# Side-chain preferences of a minibinder against an archaeal uracil phosphoribosyltransferase

A surface that mixes aliphatic and aromatic side chains with charged ones poses a double problem: a binder must cover the nonpolar groups while leaving the polar ones paired or solvated. This site on uracil phosphoribosyltransferase from a Nitrososphaerota archaeon spread such a mixture across helices, strands and loops. Variants of a 64-residue minibinder were ranked against it, each made from the running best and compared with it. Every structure and binding outcome described here was predicted by computation, not measured.

Target sequence: MASPRITIVKHPMALEQLTLARDRRSDQVIFRKAIFRLGRILAYEFLRTLETKEVQVETPLEKSRGEKIMGNDKVVIVMILRASIPFVEGMYKMLPMARTGIISAWRGEPPDFSIEVSYAKIPTIHEDDIVIIADPMLATGHTLVEVANRVMARGKPKRLVFFSVISARQGINYVRGVYPNAEFYTCAIDRKLNEKGYIVPGLGDAGDRAFGPPY

Starting binder sequence: GLLFIFFQVDTQKTDLIGPAESREEFEEGAEELLKQGAYKLKVGDNLYVFVLNGKAYVVTVKEQ

The two are predicted to dock like this:
């Protein structure tokens, strides 16, 4: 049984970009670029799970054997507004064939942290699709479960995958409690959630860091 | 023709801002957002996302 796995990406570039994203002195441009690069790196690591098939190509000199990725056109990336925008932009550099779902889902106030969805457009999901739900922060997991529920209402994919920059163990466990076969890619698993549900040490509010507060 | 449907997406609501009824009209609106400093993400030919002043604008393209 090779799934479901938590993959923590430790590439030196990922470690450096994560450090830039954490640093409170990074401005919006530096922060967005770091998140973009981390999205690209996570997508690169995810691609290891796809098979290739042999193809024939012609170089300027002769025919040669080559490889073609199988299934990269079956990927659907679900973007959670607004924080995941630069993250998903980076992922598209490695997954240019992916279809896109968009959702605005946000967490209400304590104590119940109800999830509200103000916009959703998710394509039909086919049984051989791979859905990647992208959110830079996997905190309590409540938002991600609500998003996954909406994905499942559009069809049941072959794989359900979560990409995050920073995750809390509590959030991973919560999502796995609902979706036990879910796969996780992240750059770090941090110590805890604070009383407001923020990951600590974390990086703050990813949406506000990337784009400023909406008011 | 092509219809470009704009939504301003907030954490608490989504407002329809209204359609642009040609690519030229859409590009004028998009250019104005970019002049104001919007971040732009283009996804293929059918979906655009802009972020300006912390708010997201989702633009979908529909054929009539």
């Amino acid at each position: 049984m090779a799934s479901p796995r938590i993959t923590i990406v430790k590439h030196p570039m990922a470690l450096e970009q994560l450090t830039l994203a954490r640093d409170r002195r990074s401005d919006q441009v530096i922060f967005r670029k770091a998140i973009f690069r981390l999205g690209r790196i996570l997508a690169y690591e995810f691609l290891r799970t796809l098979e290739t098939k042999e193809v024939q190509v012609e170089t300027p000199l002769e025919k040669s054997r080559g490889e073609k990725i199988m299934g990269n056109d079956k990927v659907v990336i679900v973007m959670i507004l607004r924080a995941s925008i630069p993250f998903v932009e980076g992922m598209y550099k490695m997954l240019p064939m992916a279809r896109t779902g968009i959702i605005s889902a946000w967490r209400g106030e304590p104590p119940d942290f109800s999830i509200e969805v103000s916009y959703a457009k998710i394509p039909t999901i086919h049984e051989d699709d791979i859905v990647i739900i992208a959110d830079p922060m996997l905190a309590t997991g409540h938002t991600l479960v609500e998003v996954a529920n909406r994905v499942m209402a559009r069809g049941k994919p072959k794989r359900l995958v979560f990409f995050s920059v920073i995750s809390a163990r509590q959030g991973i466990n919560y999502v796995r409690g609902v979706y036990p076969n879910a796969e996780f890619y992240t750059c770090a698993i941090d110590r805890k959630l604070n009383e407001k549900g923020y990951i600590v040490p974390g990086l703050g509010d990813a949406g506000d860091r990337a784009f400023g507060p909406p008011y | 023709g092509l219809l470009f449907i704009f939504f301003q997406v907030d954490t608490q609501k989504t407002d329809l801002i209204g359609p642009a009824e040609s690519r030229e009209e859409f590009e004028e609106g998009a250019e104005e957002l970019l002049k104001q400093g919007a971040y732009k993400l283009k996804v293929g030919d059918n979906l655009y996302v802009f972020v300006l002043n912390g708010k997201a604008y989702v633009v979908t393209v529909k054929e009539q």

In the starting model, binder Y39, L41 and V49 gathered around target I85, while binder L47 and V58 rested on target I102. A binder loop reached target W106.

## The loop and the ends of the strands

The mutant T11→E/Q12→K/T60→E strengthened the modelled interaction and became the running best. In the binder loop, E11 packed against target W106, which T11 had only grazed, while K12 gave up the packing that Q12 had made there. On strand 5, T60 had scarcely reached target Y119 and K121, whereas E60 hydrogen-bonded to the tyrosine and lay against the lysine. A longer, acidic side chain plausibly suited that pair, although this comparison did not separate the three mutations.

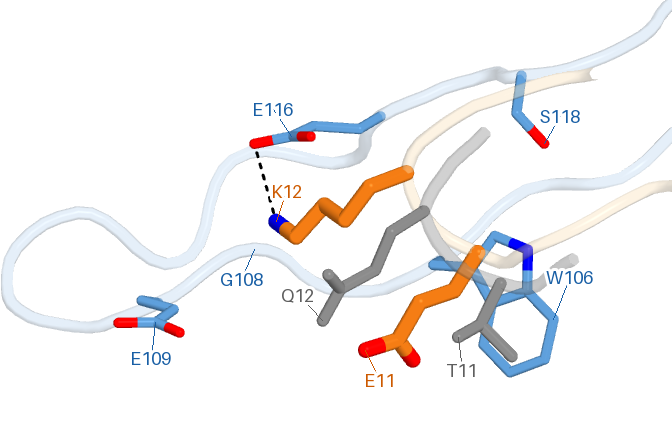
T11→E/Q12→K near target W106, E109 and S118, with old side chains in gray, new ones in orange and target residues in blue. The close-ups each come from a single predicted structure, whose polar contacts are dashed; the text goes by what most predictions agree on, which may be fewer bonds.

With G44→S, the modelled interaction grew stronger again, and the mutation was carried forward. Neither residue at this strand 3 position made a lasting contact with the target, so the contacts did not explain the gain. Serine may have steadied the strand, being less flexible than glycine.

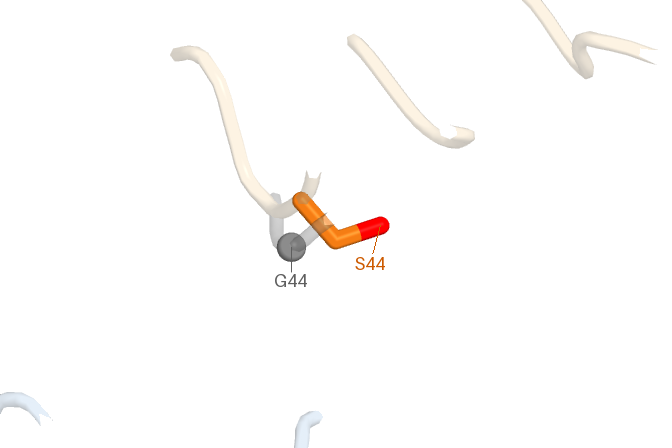
G44→S, with no target residue near enough to draw.

V43→Q weakened the modelled interaction. Valine on strand 3 had packed against target T100, but glutamine found no steady partner. Binder L47 picked up T100 while losing target K121, and binder K55 lost target P214. A compact, nonpolar side chain appeared to fit here better than a long polar one.

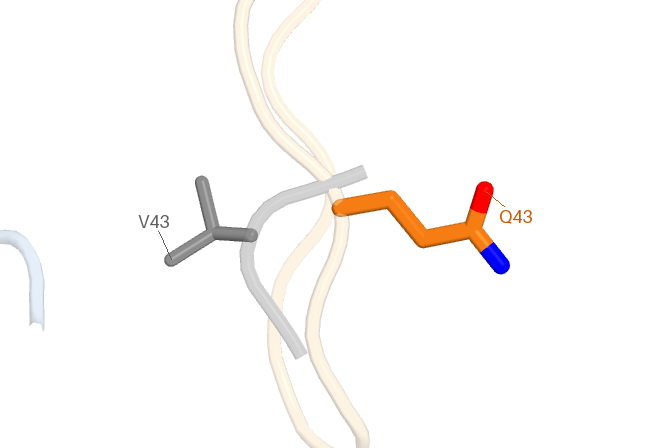
V43→Q, with the old binder superposed on the new pose and no target residue within drawing range.

## The face against the target helices

For E11→L/Y39→W/K55→L, the modelled interaction was far weaker, and the binder could not be placed reliably. Beforehand, E11 had touched target W106 and K55 target P214, while Y39 on strand 3 had packed against target R32, I85 and F211 and hydrogen-bonded to E89. Tryptophan is bulkier and lacks the tyrosine hydroxyl, a possible cause that could not be disentangled from the other mutations.

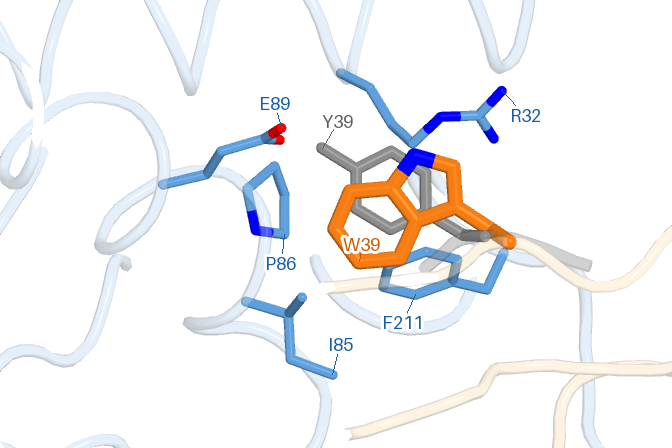
Y39→W beside target R32, I85, P86, E89 and F211.

L41→F/V58→L also made the modelled interaction much weaker. On strand 3, F41 kept leucine's contacts with target M79, I85 and E89 but lost Y92. On strand 5, L58 added target L81 to valine's partners, I102 and Y119. Binder V9 meanwhile lost target L81, and binder V49 lost target I85, suggesting that the larger residues displaced their neighbours.

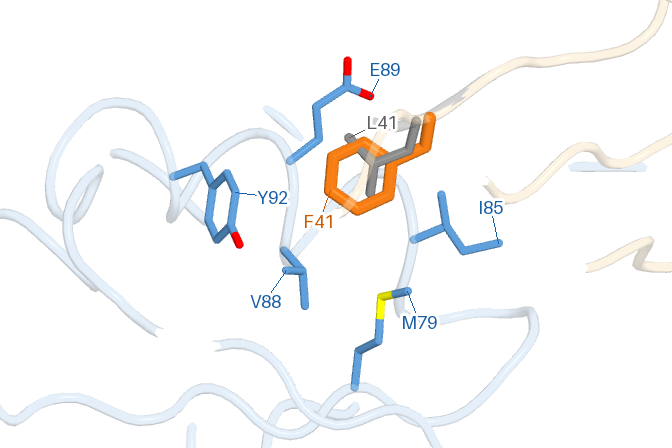
L41→F among target M79, I85, V88, E89 and Y92.

The mutant F7→W/K12→Y/V51→W gave a weaker modelled interaction. W7 retained the contact with target Y119, and Y12 stayed on target W106 but could not form the salt bridge to target E109 that K12 showed in the running best. On strand 4, W51 reached target R82 and I85 as well as valine's partner, F211. Wider contact thus brought no net benefit, though no single mutation could be blamed.

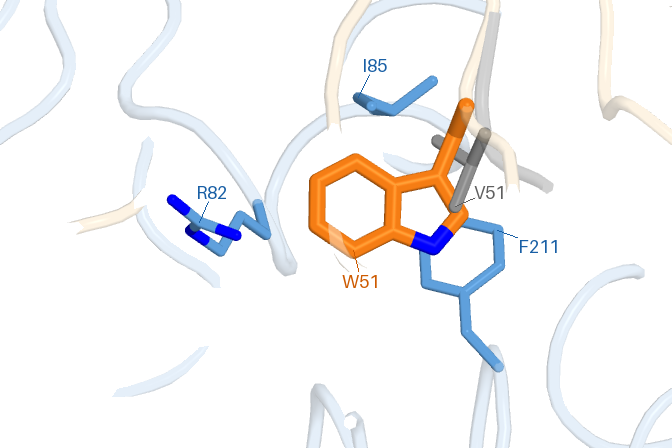
V51→W next to target R82, I85 and F211.

Combining E11→L/L41→F/V58→L weakened the modelled interaction greatly. Position 11 exchanged target W106 for P214, F41 kept all of leucine's partners, and position 58 traded target I102 for L81. On strand 1, binder V9 came away from target L81 and Y119, and binder D10 lost its backbone hydrogen bond to target S118. The recurrence of F41 and L58 in a poor mutant implicated that pair.

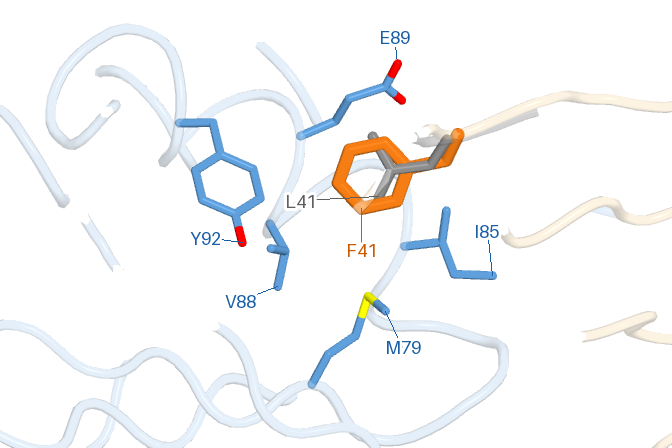
L41→F in the triple mutant, with target M79, I85, E89 and Y92.

## The flank around target W106 and Y119

E11→T/K12→Q, which restored the starting loop residues, left the modelled interaction about the same and was not retained. T11 made a backbone hydrogen bond to target W106 in place of glutamate's packing, and Q12 stayed against that ring without lysine's salt bridge to target E109. Since the loop mutations proved dispensable, T60→E was the likely source of the first mutant's gain.

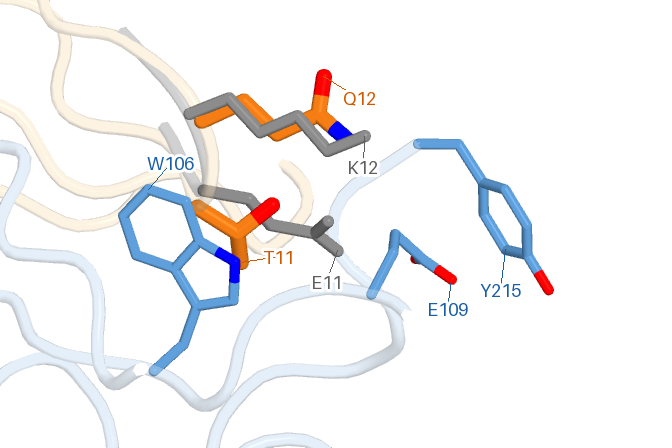
E11→T/K12→Q near target W106, E109 and Y215.

V9→M made no appreciable difference to the modelled interaction, and valine stayed. On strand 1, methionine kept target L81 and Y119 and also reached S104. Binder D10 lost its backbone hydrogen bond to target S118 and binder K12 left target W106, perhaps offsetting the added packing.

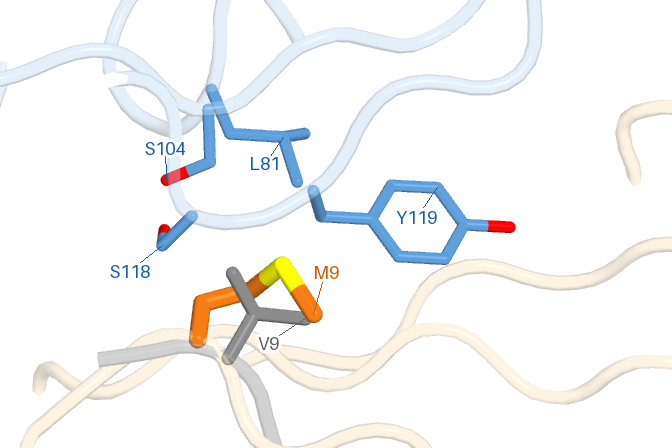
V9→M beside target L81, S104, S118 and Y119.

After K42→Y/E60→Y, the modelled interaction became far weaker, with no dependable binding geometry. K42 on strand 3 had only brushed target Y92, whereas E60 had engaged target Y119 and K121. Replacing that carboxylate with a large ring was the likelier cause, but neither mutation was tested alone.

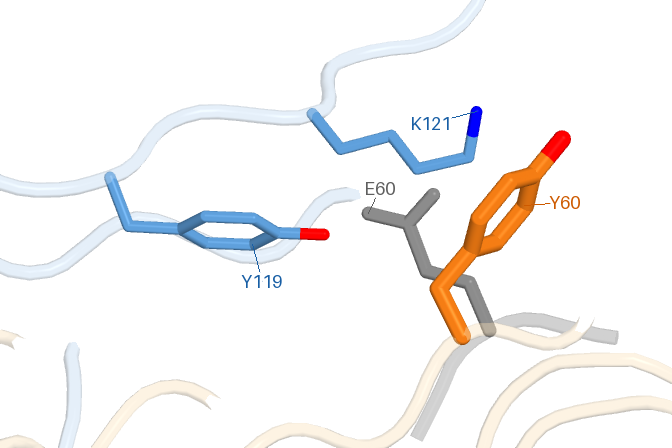
E60→Y with target Y119 and K121.

The mutant V9→A/K13→M left the modelled interaction essentially unchanged and was set aside. Alanine still touched target Y119 but no longer L81, and position 13 on strand 2 only skimmed target S118 with either side chain. Position 9 therefore seemed tolerant of both smaller and larger nonpolar residues.

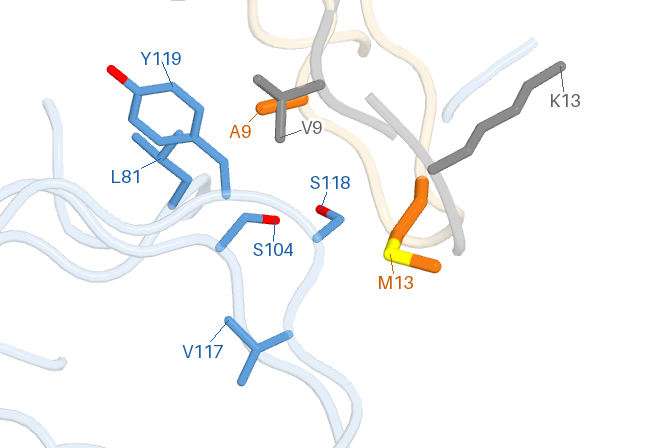
V9→A/K13→M near target L81, S104, S118 and Y119.

## The patch around target I85 and F211

On its own, L41→Y weakened the modelled interaction. Tyrosine held on to target M79, I85 and E89 but lost Y92, while binder V49 and V58 parted from target I85 and I102, respectively. Together with the phenylalanine mutants, this suggested that a rigid ring at position 41 fitted less well than leucine and disturbed packing elsewhere.

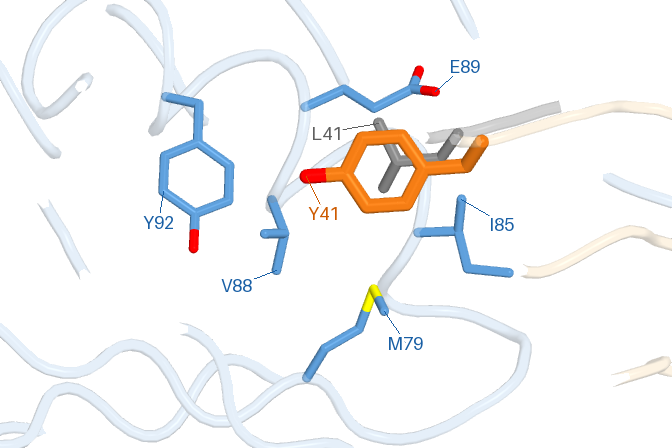
L41→Y among target M79, I85, V88, E89 and Y92.

L41→P/V51→G produced a much weaker modelled interaction, and no trustworthy complex emerged. L41 had covered target M79, I85, E89 and Y92, and V51 had rested on target F211. Proline lacks the backbone NH used in strand pairing and glycine favors disorder, so either might have damaged the binder's sheet as well as its packing.

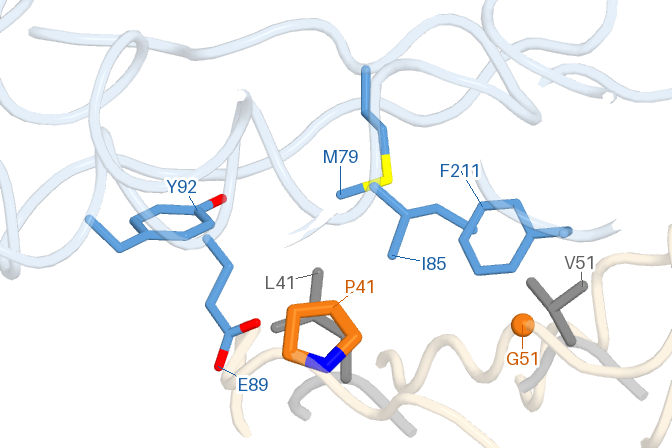
L41→P/V51→G with target M79, I85, E89, Y92 and F211.

## Strand 2 and the interface periphery

With I17→V/P19→K, the modelled interaction became far stronger, and this mutant took over as the running best. Neither strand 2 position steadily touched the target before or after, and binder F7 actually lost its packing on target Y119. The contacts therefore offered no explanation. Removing a proline may have allowed a more regular strand, but its effect was not separated from that of I17→V.

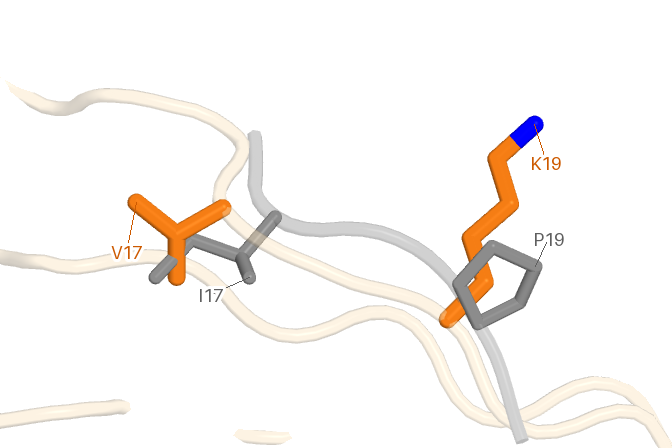
I17→V/P19→K, with no target residue close enough to appear.

F7→M/E11→D/V51→A held the modelled interaction roughly level and was not adopted. M7 packed against target Y119, which phenylalanine had only just reached. D11 stayed on target W106 and added a backbone hydrogen bond to it, and A51 still touched target F211. In this combination, at least, a methyl group sufficed at position 51.

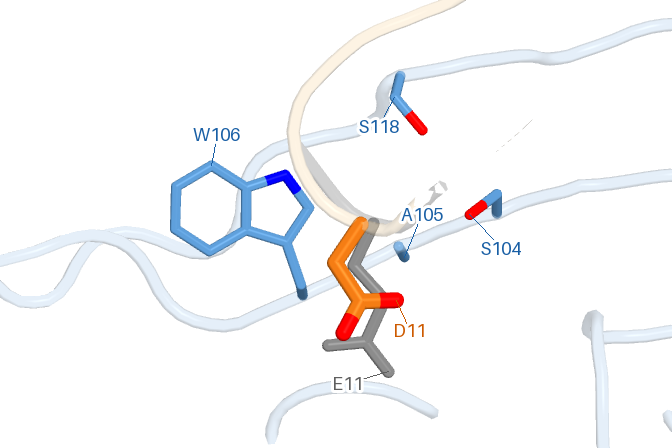
E11→D beside target S104, A105, W106 and S118.

## Strands 5 and 3

The single mutation V58→Y sharply weakened the modelled interaction. Tyrosine kept target Y119 but exchanged I102 for L81. Binder V9 lost target L81, and binder L47 and E60 both lost their packing on target K121. Because A9 had given up the same L81 contact without evident cost, broader crowding seemed the better explanation, consistent with both L58 mutants.

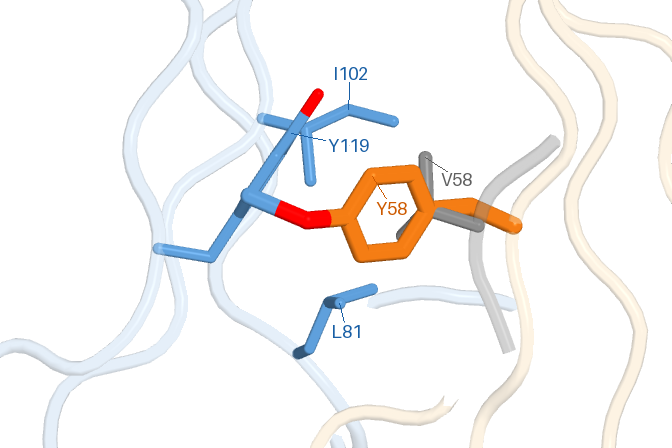
V58→Y with target L81, I102 and Y119.

For Y39→L/K55→L/E60→N, the modelled interaction was far weaker. L39 retained target R32 and F211 but lost I85 and the hydrogen bond to E89. L55 hardly reached target P214 and Y215, where lysine had packed, and N60 kept the hydrogen bond to target Y119 but not the contact with K121. Binder L41 and V49 also left target I85, so the penalty may have reflected several losses together.

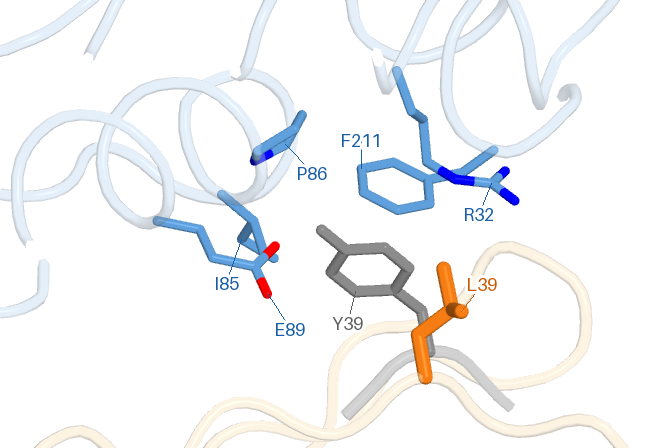
Y39→L beside target R32, I85, P86, E89 and F211.

## The whole interface

The best design overall carried T11→E/Q12→K/I17→V/P19→K/G44→S/T60→E. Its modelled interaction was far stronger than that of the starting binder, and its interface was predicted with confidence.

Final binder sequence: GLLFIFFQVDEKKTDLVGKAESREEFEEGAEELLKQGAYKLKVSDNLYVFVLNGKAYVVEVKEQ

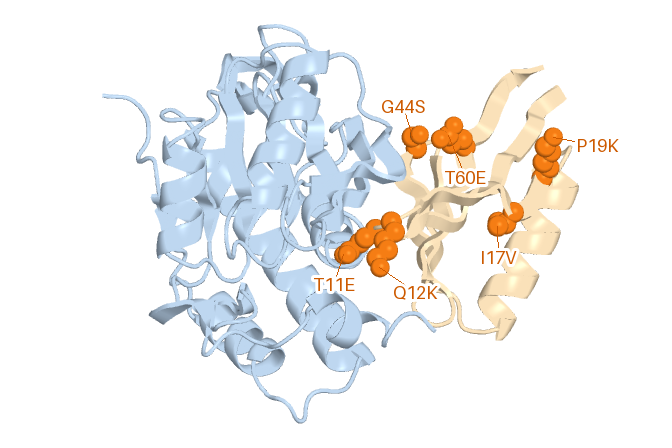
The final complex, with the target in pale blue, the binder in pale orange and side chains that differ from the start as orange spheres.

The predictions favored a core of modestly sized aliphatic residues: binder L41 against target I85, E89 and Y92, binder V49 on target I85, binder V43 on target T100, and binder L47 and V58 on target I102. Around it, they favored side chains that both packed and hydrogen-bonded, namely binder Y39 at target E89 and binder E60 at target Y119 and K121, with binder K55 lying against target P214 and Y215. The evidence for those three came only from combined mutations. Binder positions 7, 9, 11, 12, 13 and 51 accepted some variation.

The models disfavored aromatic rings at binder positions 41 and 58, glutamine at 43, and the joint introduction of proline at 41 and glycine at 51. Conversely, mutants that removed a glycine or proline from strand positions outside the contact surface were predicted to bind more strongly. Taken together, the predictions favored a compact nonpolar face with polar partners at its edges, probably supported by regular strands.